# Mutating an antibody Fv against a Haloferax protein

The target was the halobacterial output domain-containing protein from Haloferax, possibly a single domain of it.

Target sequence: MPAEKVPLSIAVVEAVADAQRLDPLNLPAPLTDAVDPDALDALFRNGTGHVSFDYCGNKVTAGADGSVEVTPLKEV

Starting Fv, numbered sequentially along each chain: VH: QVQLQQSGAELVRPGTSVKMSCKAAGYTSTALILGWIKQRPGHGLEWIGDISVRQGRTNYNEKFKVKATLTADTSSVTAYMQLSSLTSEDSAIYYCTRTYGTAFFYWGQGTLVTVSA VL: DIVMTQSPSSLAMSVGQKVTLSCKSSQSIVNFDLGKNALAWYQQKPGQSPKMLVYFASNRHSGVPDRFIGSGSGTDFTLTISSVQAEDLADYFCQQGYSRPFTFGAGTKLELK

Every structure and binding outcome described here was predicted by computation, and none was measured.

Step 1. The mutation was VH R98->H, and predicted affinity fell far below that of the parent, here the starting design. In CDR-H3, R98 had formed a salt bridge with target E14. Histidine is shorter and mostly uncharged, so it probably made a poor partner for an acidic surface, although the variant could not be placed reliably on the target. Arginine stayed.

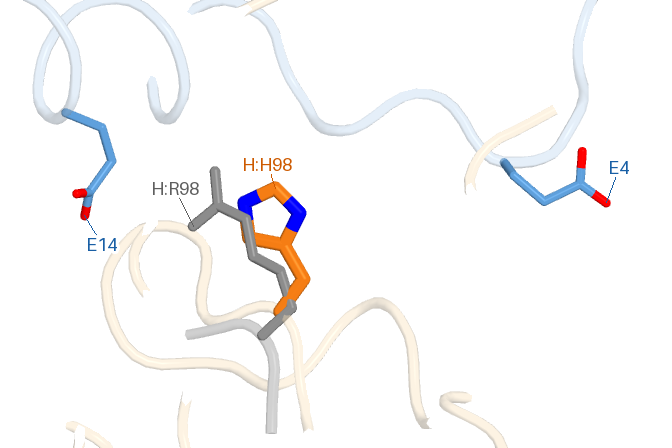
VH R98->H beside target E4 and E14, with the old side chain gray, the new one orange and target residues blue. Only one of the repeated predictions is pictured each time, with dashes for its possible hydrogen bonds; some don't hold up in repeat predictions, and the text doesn't count them.

Step 2. Predicted binding by the VL H61->F variant resembled that of the parent. This CDR-L2 histidine had only grazed target K5, whereas phenylalanine rested against it. The fuller contact brought no evident benefit, and the mutation was not kept.

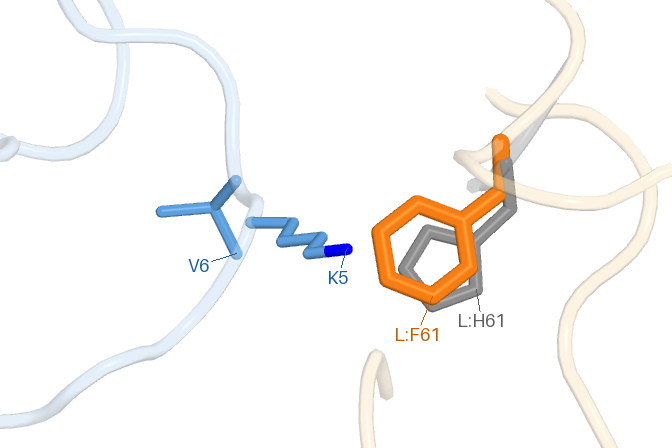
VL H61->F with target K5 and V6.

Step 3. Set against the parent, the VH I33->F variant was predicted to bind more weakly. I33, in CDR-H1, had lain against target P24. No dependable complex emerged with phenylalanine, perhaps because the ring was too bulky for the space beside that proline. The parent was retained.

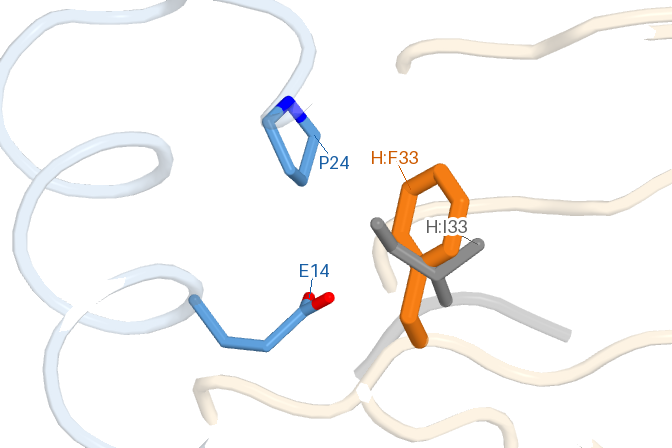
VH I33->F near target E14 and P24.

Step 4. With VH Y100->L applied, predicted binding was enhanced. The CDR-H3 tyrosine had touched target E4, V6, I10 and E14 and hydrogen-bonded to E4. Leucine kept V6, I10 and E14 but gave up E4, and VH R98 lost its salt bridge to target E14. The contacts alone did not explain the gain, though an aliphatic side chain may have fitted better against the valine and isoleucine. This variant became the parent.

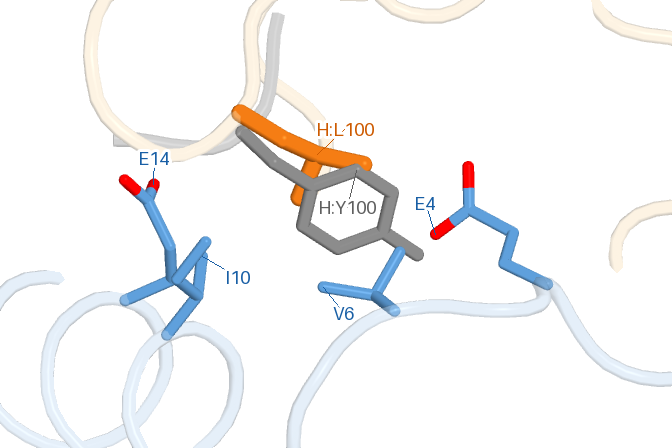
VH Y100->L among target E4, V6, I10 and E14.

Step 5. VH R54->F yielded a looser predicted binder than the new parent. R54, in CDR-H2, had formed a salt bridge with target D18, while phenylalanine found no lasting partner. Elsewhere, VL L34 gained contact with target V13, but VH Y27 lost its hydrogen bond and packing with target E4. The missing charge pair plausibly contributed to the decline, and the mutation was dropped.

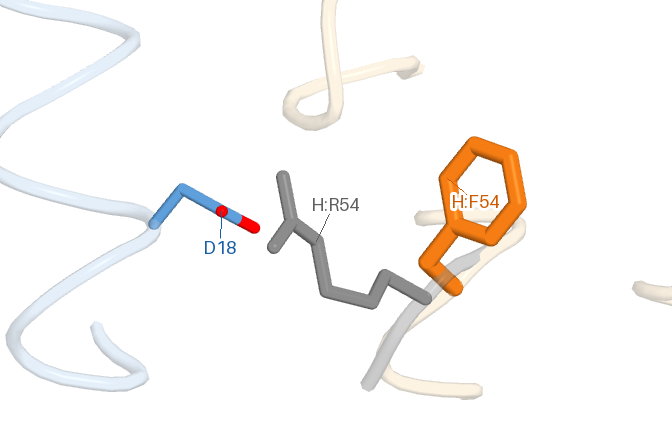
VH R54->F beside target D18.

Step 6. The mutation was VH R57->K, and computed affinity decreased sharply relative to the parent. This CDR-H2 arginine had leaned on target L22 and hydrogen-bonded to its backbone. Lysine preserved the positive charge, so charge alone apparently did not suffice, but the modelled complex was too uncertain to reveal a cause. R57 remained.

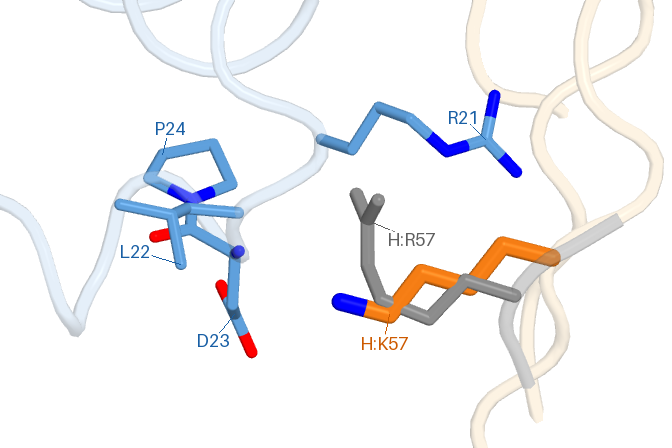
VH R57->K with target R21, L22, D23 and P24.

Step 7. Predicted binding by the VL Y55->K variant trailed that of the parent by a wide margin. Although a framework residue, VL Y55 had covered target P7 and I10. The variant had no trustworthy bound arrangement. A flexible, charged side chain was probably a poor substitute for a ring over this nonpolar patch, and it was discarded.

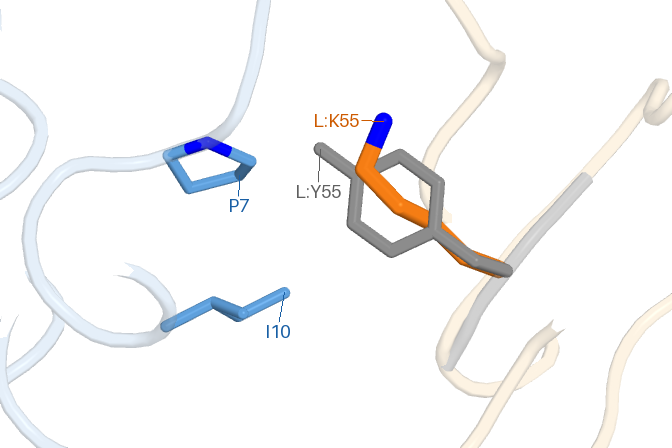
VL Y55->K, with the variant laid onto the parent's pose, beside target P7 and I10.

Step 8. Compared with the parent, the VH I33->V variant was expected to bind more weakly. Valine, one carbon smaller, no longer reached target P24 and only brushed target E14. Together with step 3, this suggested a narrow size preference, since both a larger and a smaller hydrophobic residue fared worse. Isoleucine was kept.

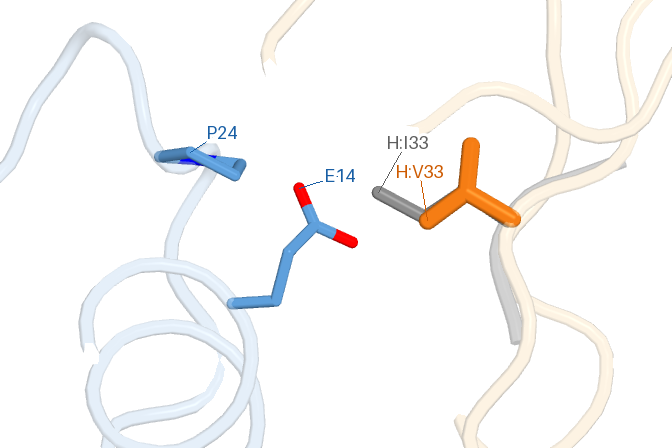
VH I33->V near target E14 and P24.

Step 9. With VH L100->G applied, predicted binding was greatly reduced. Glycine removed the side chain that had rested on target V6, I10 and E14, and no reliable binding mode was found. Lost nonpolar contact and a more flexible CDR-H3 could both have contributed. The benefit in step 4 therefore seemed to involve more than removing bulk, and leucine stayed.

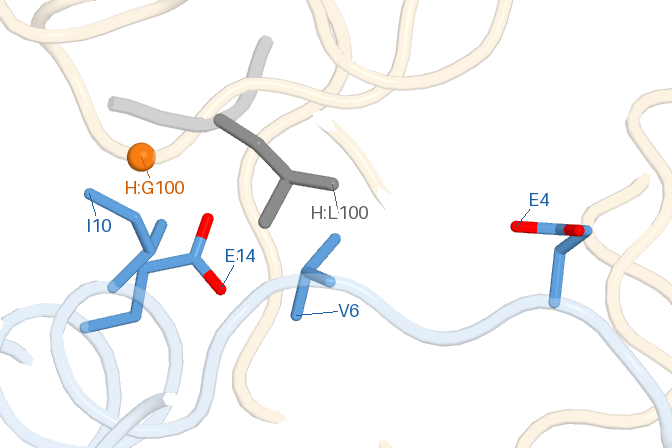
VH L100->G among target E4, V6, I10 and E14.

Step 10. VL F56->I gave a looser predicted binder than the parent. The CDR-L2 phenylalanine had sat against target I10, which isoleucine scarcely reached, and VL F32 also lost contact with target P28. The ring's length and breadth apparently mattered beyond its hydrophobicity. The parent was unchanged.

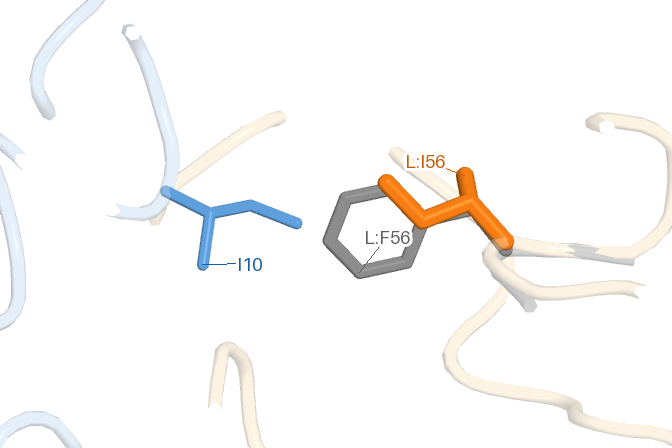
VL F56->I beside target I10.

Step 11. The mutation was VL Y55->F, and predicted affinity roughly matched the parent's. Phenylalanine covered target P7 and I10 as tyrosine had. Read alongside the lysine in step 7, this implied that the ring did the work and the hydroxyl was dispensable. With no clear gain, tyrosine was retained.

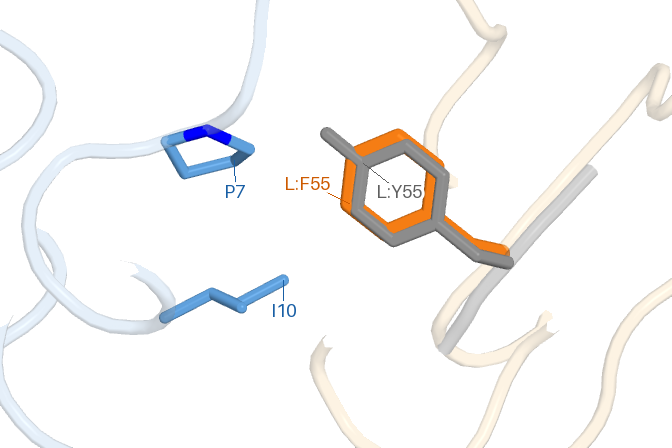
VL Y55->F with target P7 and I10.

Step 12. Modelled binding by the VH Y106->H variant fell short of the parent's. In CDR-H3, Y106 had contacted target E4 and hydrogen-bonded to the backbone of target K5. Histidine kept only the former contact. Target E4 also lost its hydrogen bond and packing with VH Y27, and the salt bridge it made with VH R98 in the parent. The longer tyrosine may have supported this whole network, and it was kept.

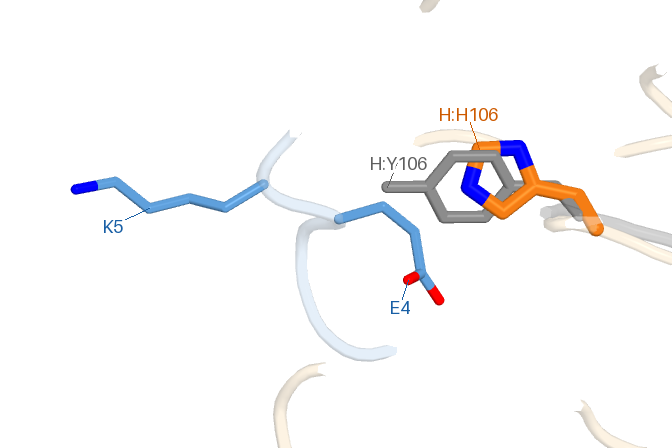
VH Y106->H near target E4 and K5.

Step 13. Relative to the parent, the VH R54->P variant was predicted to bind less tightly. Proline made only glancing contact with target D18 in place of the salt bridge, and VH Y27 lost its hydrogen bond to target E4. Proline may also have strained the loop, but the decline shared with step 5 pointed to the value of the charge pair. Arginine again stayed.

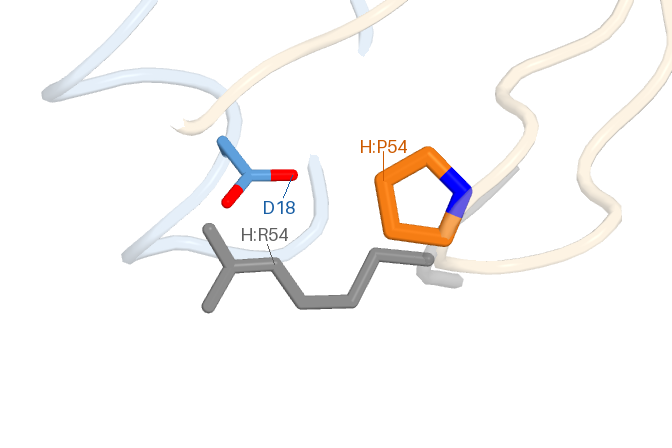
VH R54->P beside target D18.

Step 14. With VH G101->I applied, computed binding improved. This CDR-H3 glycine had offered just a backbone hydrogen bond to target E14. Isoleucine preserved it and added packing against target I10, V13 and E14, probably filling unused space along the helix. VL L34 gained contacts with target S9 and V13, and VL D33 gained a backbone hydrogen bond with target T32, while VH T102 lost touch with target L25. The variant became the parent.

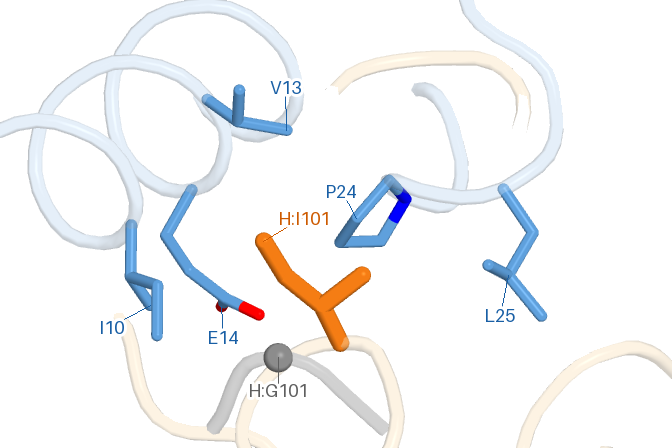
VH G101->I among target I10, V13, E14, P24 and L25.

Step 15. VL D33->F produced a weaker predicted binder than this parent. In CDR-L1, D33 had touched target V13 and made backbone-to-backbone hydrogen bonds with target L31 and T32. Phenylalanine lay against target L25, A29 and P30 instead, keeping only the bond to L31. The new nonpolar contacts apparently did not repay what was lost, and the mutation was set aside.

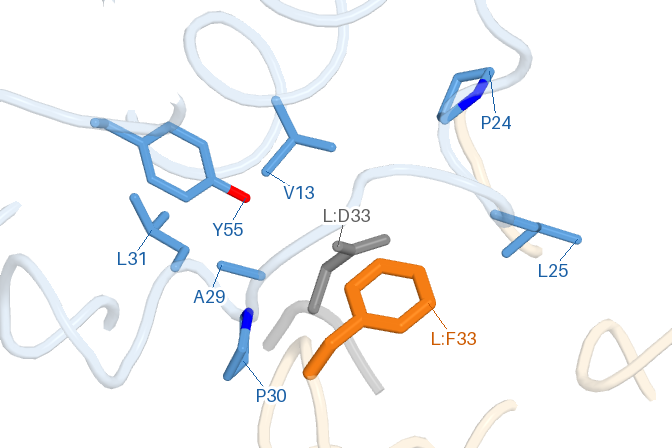
VL D33->F with target V13, P24, L25, A29, P30, L31 and Y55.

Step 16. The mutation was VL D33->Q, and predicted affinity increased relative to the parent. Glutamine kept the target V13 contact and L31 bond, touched target L25, and hydrogen-bonded to the backbone of target L25 and L27. VL L34 gained target I10, while VH I101 stopped packing against target E14. The bond to target T32 disappeared, as with phenylalanine, so that loss alone could not explain step 15. The likely advantage was glutamine's amide, which can donate hydrogen bonds to backbone carbonyls as the aspartate and phenylalanine side chains cannot. This variant became the parent.

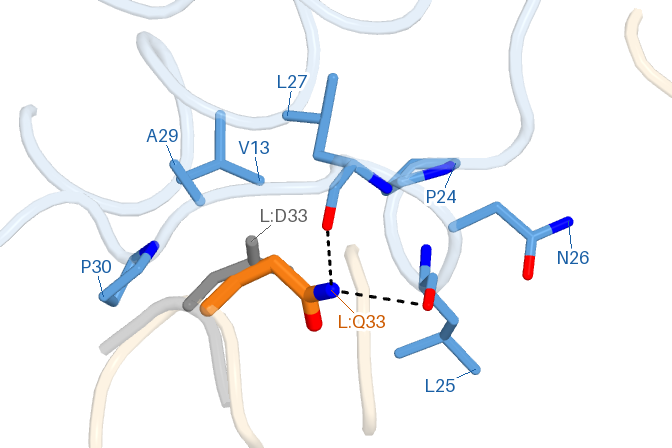
VL D33->Q with target V13, P24, L25, N26, L27, A29 and P30.

Step 17. Predicted binding by the VH R57->N variant was close to that of the parent. Arginine had contacted target L22 and D23 and hydrogen-bonded to the L22 backbone, whereas asparagine merely skimmed target R21. Those contacts thus seemed dispensable, at least in this parent, which left the large penalty for lysine in step 6 unexplained. The mutation was not carried forward.

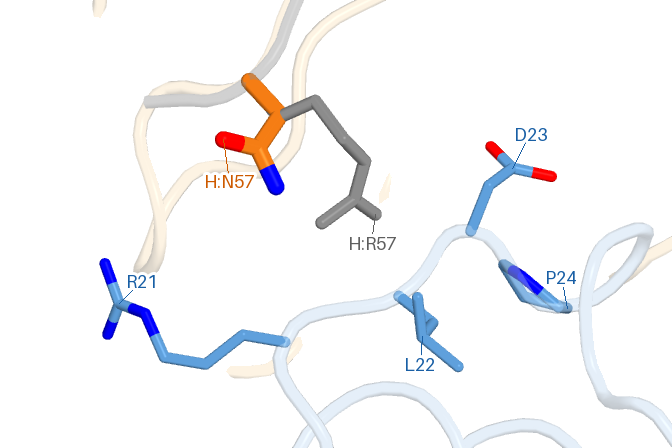
VH R57->N with target R21, L22, D23 and P24.

The best design was that of step 16, carrying VH Y100->L/G101->I and VL D33->Q. It was predicted to bind far better than the starting Fv, and its interface was modelled with confidence.

Final Fv: VH: QVQLQQSGAELVRPGTSVKMSCKAAGYTSTALILGWIKQRPGHGLEWIGDISVRQGRTNYNEKFKVKATLTADTSSVTAYMQLSSLTSEDSAIYYCTRTLITAFFYWGQGTLVTVSA VL: DIVMTQSPSSLAMSVGQKVTLSCKSSQSIVNFQLGKNALAWYQQKPGQSPKMLVYFASNRHSGVPDRFIGSGSGTDFTLTISSVQAEDLADYFCQQGYSRPFTFGAGTKLELK

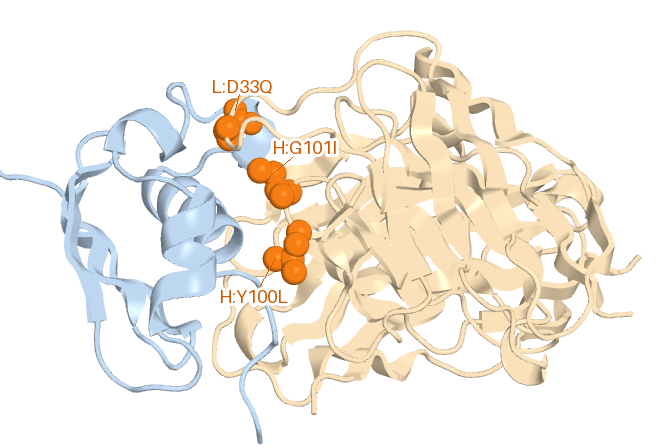
The whole final complex, with the target pale blue, the Fv pale orange and the side chains that differ from the start as orange spheres.

Overall, the predictions favored well-fitted nonpolar side chains around target I10 and its neighbors V6, P7 and V13. That meant leucine at VH 100, isoleucine at VH 101 and aromatic rings at VL 55 and 56, with tyrosine or phenylalanine serving equally at VL 55. Target P24 was best matched by isoleucine at VH 33.

Around that patch, they favored specific polar partners: glutamine at VL 33 for the backbone of target L25 and L27, arginine at VH 54 for target D18, and VH R98 and Y106 around target E4 and K5. The final model also placed VL F32 on target P28 to P30, and paired VL K36 and R100 with target D38 and D23 respectively, but those positions were never varied.

The predictions argued against removing the charge at VH 54 or 98, resizing VH 33, stripping VH 100 to glycine or shortening VH 106 to histidine. They also disfavored lysine at VL 55 or VH 57, isoleucine at VL 56 and phenylalanine at VL 33. Phenylalanine at VL 61 and asparagine at VH 57 were tolerated without predicted gain.